User: A tryptophan stands out in this site, cradled between two binder helices. The target is the ribosomal protein S18 acetylase RimI-like enzyme from Hydrotalea: MQNNIALPELSLRPCTPADSQFFYELKKLVLFHYVQAIWGWDEQVQQQFHADNFHPNQTQIILWQAQPVGTIELLEDNEKIFISSLYIHPDYQNKKIGSFLVQQQIHKAKASGKKVALEVLRLNTRAQKLYSALGFVTIPNNDTIKLYMQNNCTS

The starting minibinder is: MEELKKELEKMNKEEAKKLFDEVFLDFVEKHINVEEEDGDYEAYGLNDVLQGMFFKFYKEGDFEKMAKMIERMKNF

Predicted structure:
Amino acid sequence: MQNNIALPELSLRPCTPADSQFFYELKKLVLFHYVQAIWGWDEQVQQQFHADNFHPNQTQIILWQAQPVGTIELLEDNEKIFISSLYIHPDYQNKKIGSFLVQQQIHKAKASGKKVALEVLRLNTRAQKLYSALGFVTIPNNDTIKLYMQNNCTS
Amino acid sequence: MEELKKELEKMNKEEAKKLFDEVFLDFVEKHINVEEEDGDYEAYGLNDVLQGMFFKFYKEGDFEKMAKMIERMKNF
């Protein structure tokens, strides 16, 4: 299988503490409509939730033509790279950014003898088929919402 | 609302999580396009926020707020 999908507009850089407000605003842009309608957006509460979950050392900023458009969080240990979150600005969705980044992690993991793992909604059969085609297999779990999938990155 | 509140009062944490998850999955299926190639992250982010709020209310014993959240998701 060719693993040279090219997205020349796309690059990553390390997240720093200075990126916290960008990340918060991106989350708000994506979630505000739902949270406001269901409960109401309490700015102070939401800023605190963000601060409690902001881990810049585990996060990279996704750039499209040098502009920040998203974030990806990667939890790496000696055995695997876990893709724990991905946020993409709505104007940049459906450009295969997520698929490209997953494949990039597979390539990186193969070079270092590691696995890649991720979670996918049980409802998202399209993404499950995509990840299966990339070599991920489902690992049984008890989560009612999500599947845990892992790629041994061997082939 | 009042009957749901009374039901929530009797639930342990595992039962409350099952109820929340069922309502949340139905909400996602109806209102979030998870079939997009990049599509699950809205649902994950929303799950984190709403589940966090729901179980904050559970810890506080605020079953009225728990019931309101369930009803608002159902009637979105």
């Amino acid at each position: 299988m060719q693993n040279n999908i090219a997205l020349p507009e796309l690059s990553l850089r390390p997240c720093t503490p200075a990126d916290s407000q960008f990340f918060y605003e991106l989350k708000k842009l994506v979630l505000f409509h739902y949270v406001q309608a269901i409960w109401g957006w309490d700015e102070q509460v939401q800023q605190q939730f963000h601060a409690d979950n902001f881990h810049p050392n585990q996060t990279q900023i996704i750039l499209w033509q040098a502009q920040p458009v998203g974030t990806i969080e990667l939890l790496e240990d000696n055995e695997k790279i876990f893709i724990s979150s991905l946020y993409i600005h709505p104007d940049y969705q459906n450009k295969k950014i997520g698929s490209f980044l997953v494949q990039q992690q597979i390539h990186k993991a193969k070079a270092s003898g590691k696995k890649v793992a991720l979670e996918v909604l049980r409802l998202n059969t399209r993404a499950q088929k995509l990840y299966s085609a990339l070599g991920f297999v489902t690992i049984p779990n008890n989560d009612t919402i999500k599947l845990y999938m892992q790629n041994n990155c061997t082939s | 609302m009042e009957e749901l509140k009374k039901e929530l009062e009797k639930m342990n944490k595992e039962e409350a999580k099952k109820l929340f998850d069922e309502v949340f999955l139905d909400f996602v299926e109806k209102h979030i396009n998870v079939e997009e190639e990049d599509g699950d992250y809205e649902a994950y982010g929303l799950n984190d926020v709403l589940q966090g709020m729901f179980f904050k209310f559970y810890k506080e014993g605020d079953f009225e707020k728990m019931a309101k959240m369930i009803e608002r998701m159902k009637n979105f």

Reply: That is target W39, which follows Y34 and I38 along a helix. All structures and binding outcomes here are computer predictions, not measurements. Each design swaps binder residues in the best design so far.

User: Say whether L25->N with G45->V hurts or helps binding.

Reply: Neither, as predicted, so the start stays. N25 trades packing on target L123 and I145 for a hydrogen bond to the T144 backbone, while V45 reaches target L31. Gains and losses may cancel.

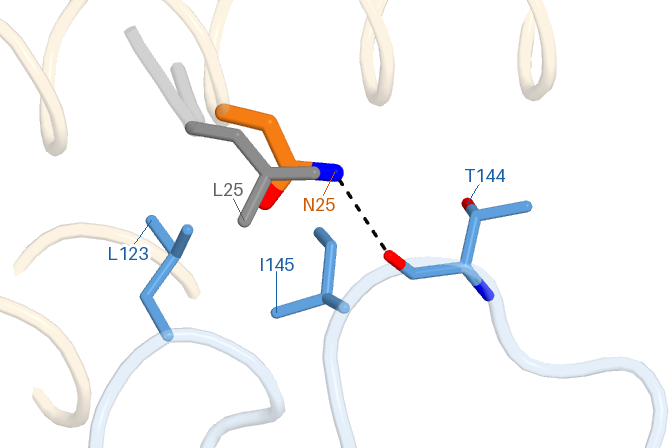
L25->N near target L123, T144 and I145, with the old side chain gray, the new orange and the target blue. Each close-up shows one of several predicted models, with close polar atoms joined by dashes; the text counts only contacts that most of the models share.

User: Would D38->E with E42->L help or hurt the interaction?

Reply: Help, in the prediction, and both carry forward. E38 gives up a hydrogen bond to the target N94 backbone and lies against I88. L42 replaces a hydrogen bond to target Y34 with packing, still touching V30. That greasy patch plausibly suits leucine better than a charge, though neither swap is isolated.

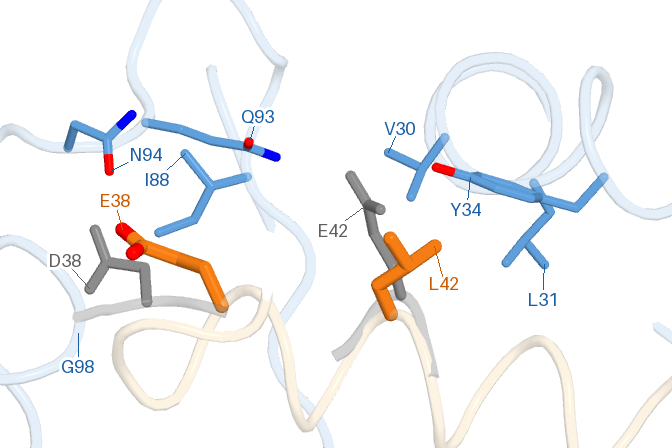
D38->E and E42->L among target V30, Y34, I88 and N94.

User: Suppose E38->D, G45->A and M69->L go in. What happens to binding?

Reply: Predicted binding stays put, so none is kept. D38 regains the target N94 backbone, A45 touches target L31 and Y87, and L69 stays on target W39. Reverting position 38 without evident cost hints that L42 matters more.

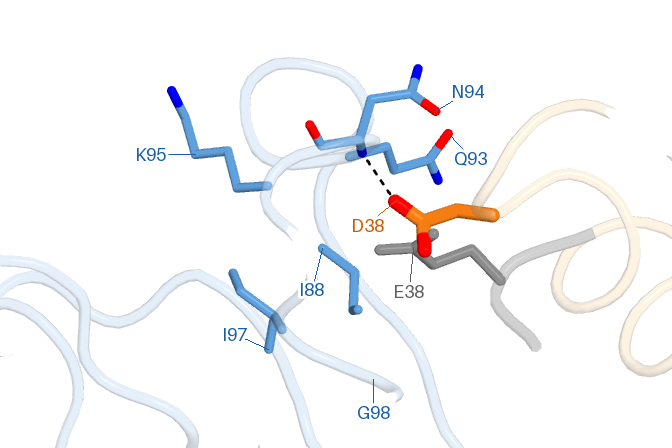
E38->D near target I88, Q93 and N94.

User: Do E35->D and L50->V hurt or help?

Reply: They hurt predicted binding and are dropped. The backbone at 35 loses its hydrogen bond to target R126, perhaps because the loop shifts. V50 still meets target I38, with a shorter side chain. Either could be responsible.

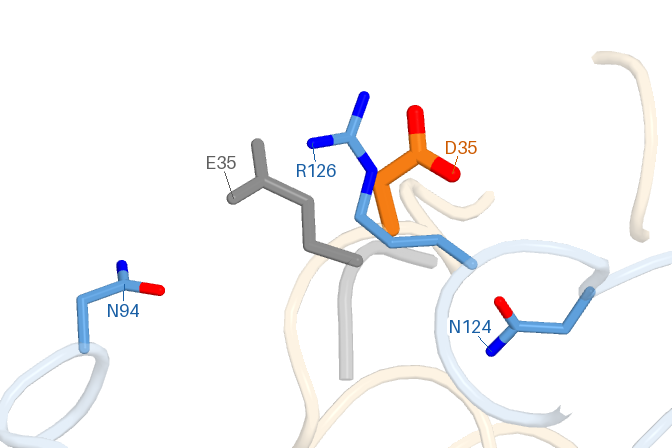
E35->D near target N124 and R126.

User: Would V28->I with D40->Q help or hurt?

Reply: Neither, really, by the prediction; both are left behind. I28 settles against target L123, while Q40 loses aspartate's hydrogen bonds to target N124 and the L121 backbone. New contacts from binder E35 may compensate.

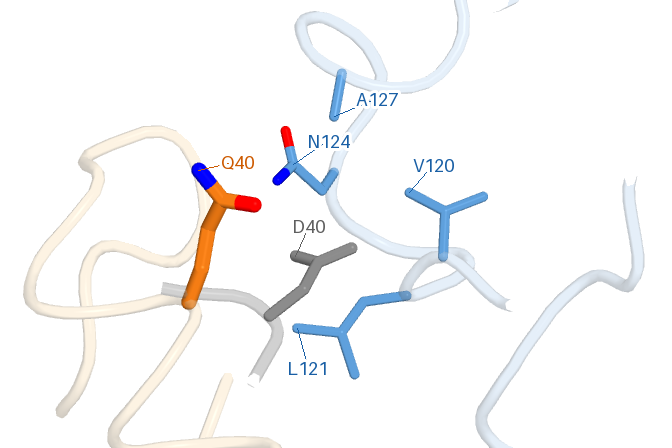
D40->Q near target V120, L121 and N124.

User: What happens with N47->K and F76->E?

Reply: Computed binding holds steady, and neither is kept. K47 reaches target I145. E76 retains target A37 but loses the ring's contacts with Y34 and I38, suggesting the terminal phenylalanine is dispensable.

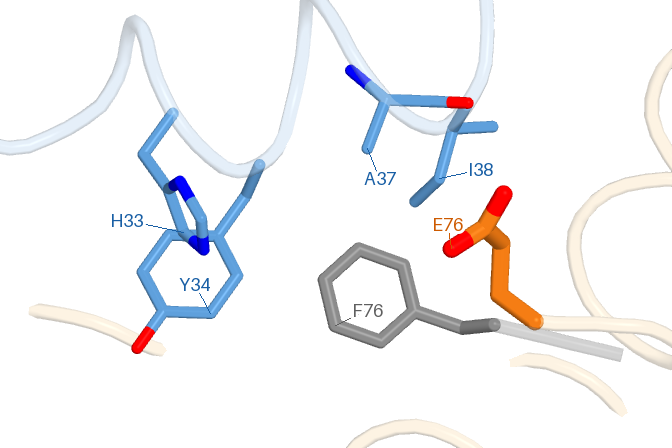
F76->E near target Y34, A37 and I38.

User: Say whether L25->Q with L50->N hurts or helps.

Reply: It hurts in the model, so both go. Q25 slips off target I145. N50 leaves target I38 to hydrogen-bond with W39, which loses binder F57 and K65. Since polar N25 is tolerated earlier, the likelier culprit is asparagine in the nonpolar cluster at 50.

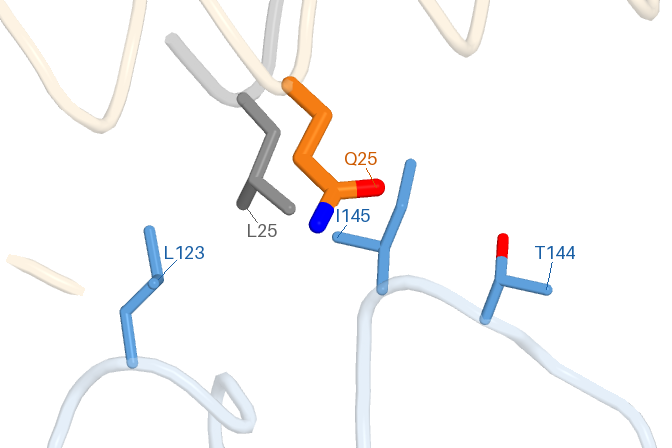
L25->Q near target L123, T144 and I145.

User: Would F27->L with V34->I help or hurt?

Reply: Neither is expected, and the best design so far stands. L27 keeps target I38 but loses Y34. Binder I34 lets go of target L121 and gains a backbone hydrogen bond to N124. Both stay hydrophobic, which may suffice.

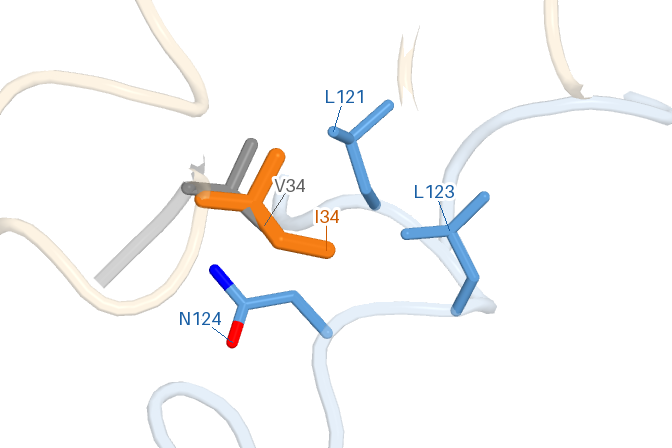
V34->I near target L121, L123 and N124.

User: Bring in D40->W, L46->V and F76->I. What happens?

Reply: Predicted binding drops sharply, and all are discarded. W40 lies against target N124 and Y131 without aspartate's hydrogen bonds, and binder Y44 loses its bond to the target L121 backbone. V46 loses target L31, and I76 loses target Y34. Given that Q40 is tolerated, tryptophan's bulk is a plausible cause.

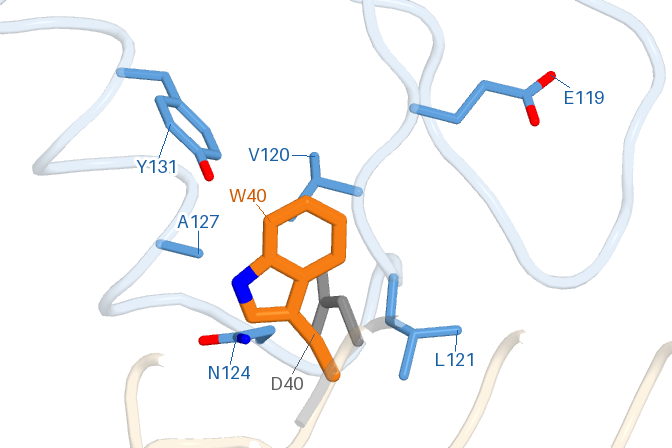
D40->W near target L121, N124 and Y131.

User: Do F27->L, V28->I and L46->F hurt or help?

Reply: Neither, by prediction, so none stays. L27 again loses target Y34, and I28 meets target L121 and L123. F46 leaves target L31 to spread over Y34, V35 and I38, so a ring apparently fits there.

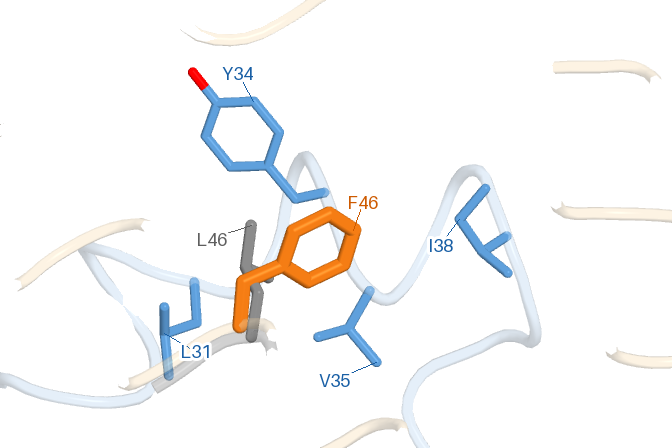
L46->F near target L31, Y34, V35 and I38.

User: Would A16->L, D21->S and R72->K help or hurt?

Reply: No real change is predicted, and none is retained. Position 16 has no lasting target contact either way, and K72 rests on target I38 as arginine does. S21 drops the hydrogen bond to target T144, which seems expendable.

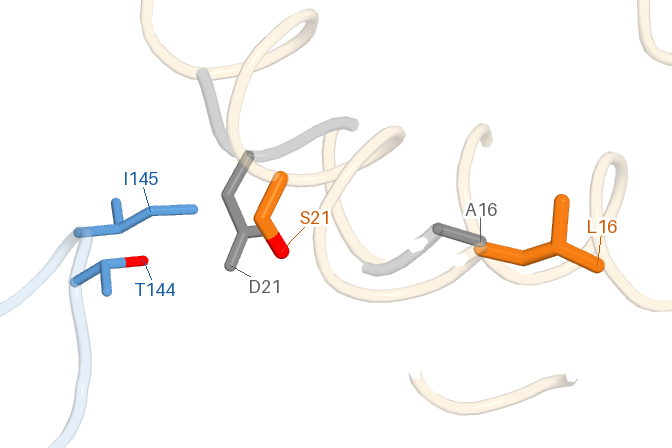
D21->S and A16->L, with target T144 and I145.

User: What happens to binding with E37->L, E38->N and Y41->R?

Reply: Modelled binding falls steeply, so all are dropped. L37 loses the hydrogen bond to the target S99 backbone, and N38 moves from target I88 to Q93. R41 leaves target S85 and bonds to the E119 backbone, where binder Y44 loses its bond. A flexible cation may substitute poorly for a ring against these strands, but the blame cannot be separated.

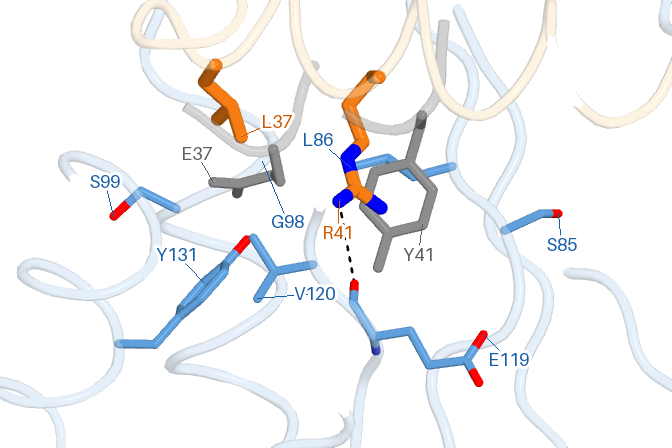
E37->L and Y41->R near target S85, L86, S99 and E119.

User: Say whether V34->T, Y44->E and R72->V hurt or help.

Reply: They hurt, the model says, and none is kept. T34 loses target L121 but gains a backbone bond to N124, and V72 stays on target I38. The biggest change is at 44: tyrosine packs and hydrogen-bonds along target E119, V120 and L121, whereas glutamate touches only K146. Losing the ring probably matters, and target E119 may repel the acid.

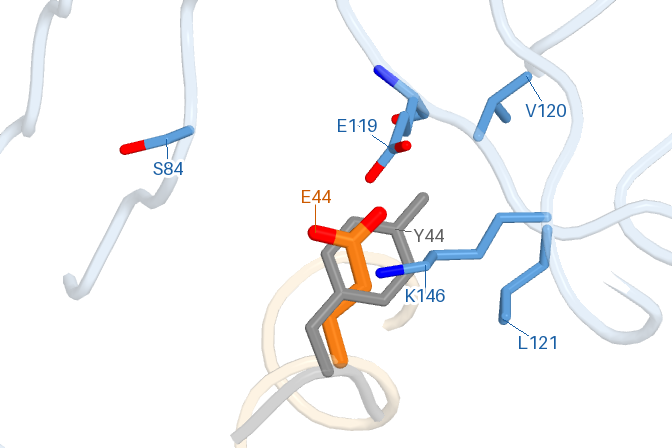
Y44->E near target E119, V120, L121 and K146.

User: Would E36->D with L42->A help or hurt?

Reply: Neither, as computed, so neither carries forward. Position 36 goes from grazing target R126 to no steady contact. A42 loses target V30 but keeps Y34. Any benefit at 42 may therefore come more from removing glutamate than from leucine's size.

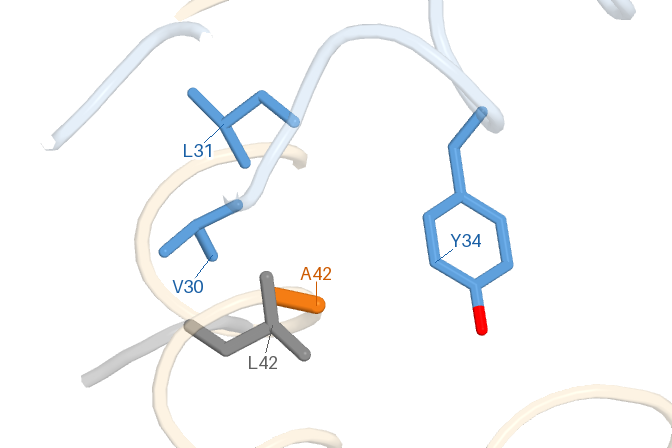
L42->A near target V30, L31 and Y34.

User: Introduce I32->V and M73->I. What happens?

Reply: Predicted binding increases, making this the best design so far. V32 sits on target Y34 and I73 on target I38, just as their predecessors do. The contacts don't explain the gain.

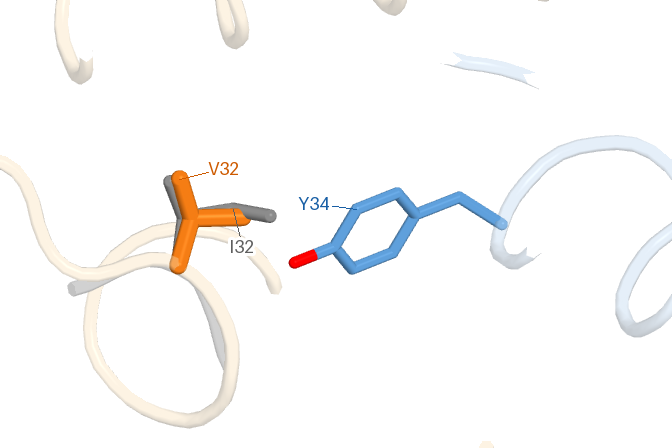
I32->V beside target Y34.

User: Do E37->Q, Y44->F and N47->Q hurt or help?

Reply: They help predicted binding, and all are kept. Q37 extends from target S99 to G98 and Y131 and bonds to the S99 backbone. F44 gives up tyrosine's hydrogen bonds yet covers target E119 through L121 and K146, suggesting the ring matters more than the hydroxyl. Q47 reaches target I145, and binder E36 gains a salt bridge with target K96. The credit belongs to the group.

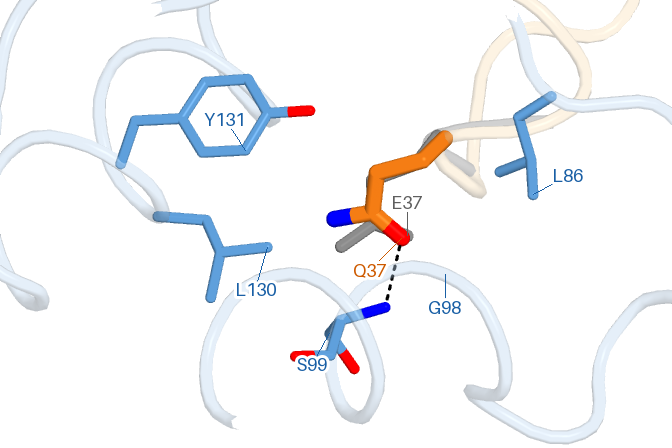
E37->Q near target G98, S99 and Y131.

User: Which design is best overall?

Reply: That last one, predicted to bind far better than the start. It carries I32->V, E37->Q, D38->E, E42->L, Y44->F, N47->Q and M73->I: MEELKKELEKMNKEEAKKLFDEVFLDFVEKHVNVEEQEGDYLAFGLQDVLQGMFFKFYKEGDFEKMAKMIERIKNF

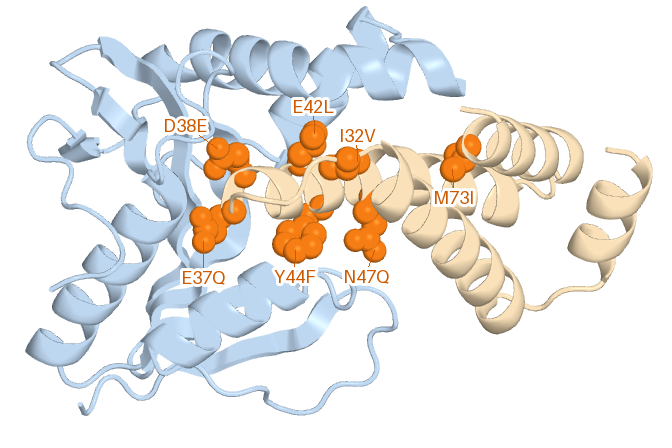
The final complex, with the target pale blue, the binder pale orange and the changed side chains as orange spheres.

User: What does this target want from a binder?

Reply: The predictions favor nonpolar cover for the target helices bearing V30, Y34, I38 and W39: leucine or alanine at binder 42, leucine or phenylalanine at 46, leucine at 50, valine at 32 and isoleucine at 73. Binder M53 and F57 flank the tryptophan, though no swap tests them.

Against the target's strands they favor aromatic rings at binder 41 and 44. Nearby they favor polar residues: aspartate at 40 for target N124 and the L121 backbone, and glutamine at 37 for S99.

They lean against great bulk at 40, charges replacing either ring, and a smaller or polar residue at 50. Each warning is an inference, because those swaps always come with others.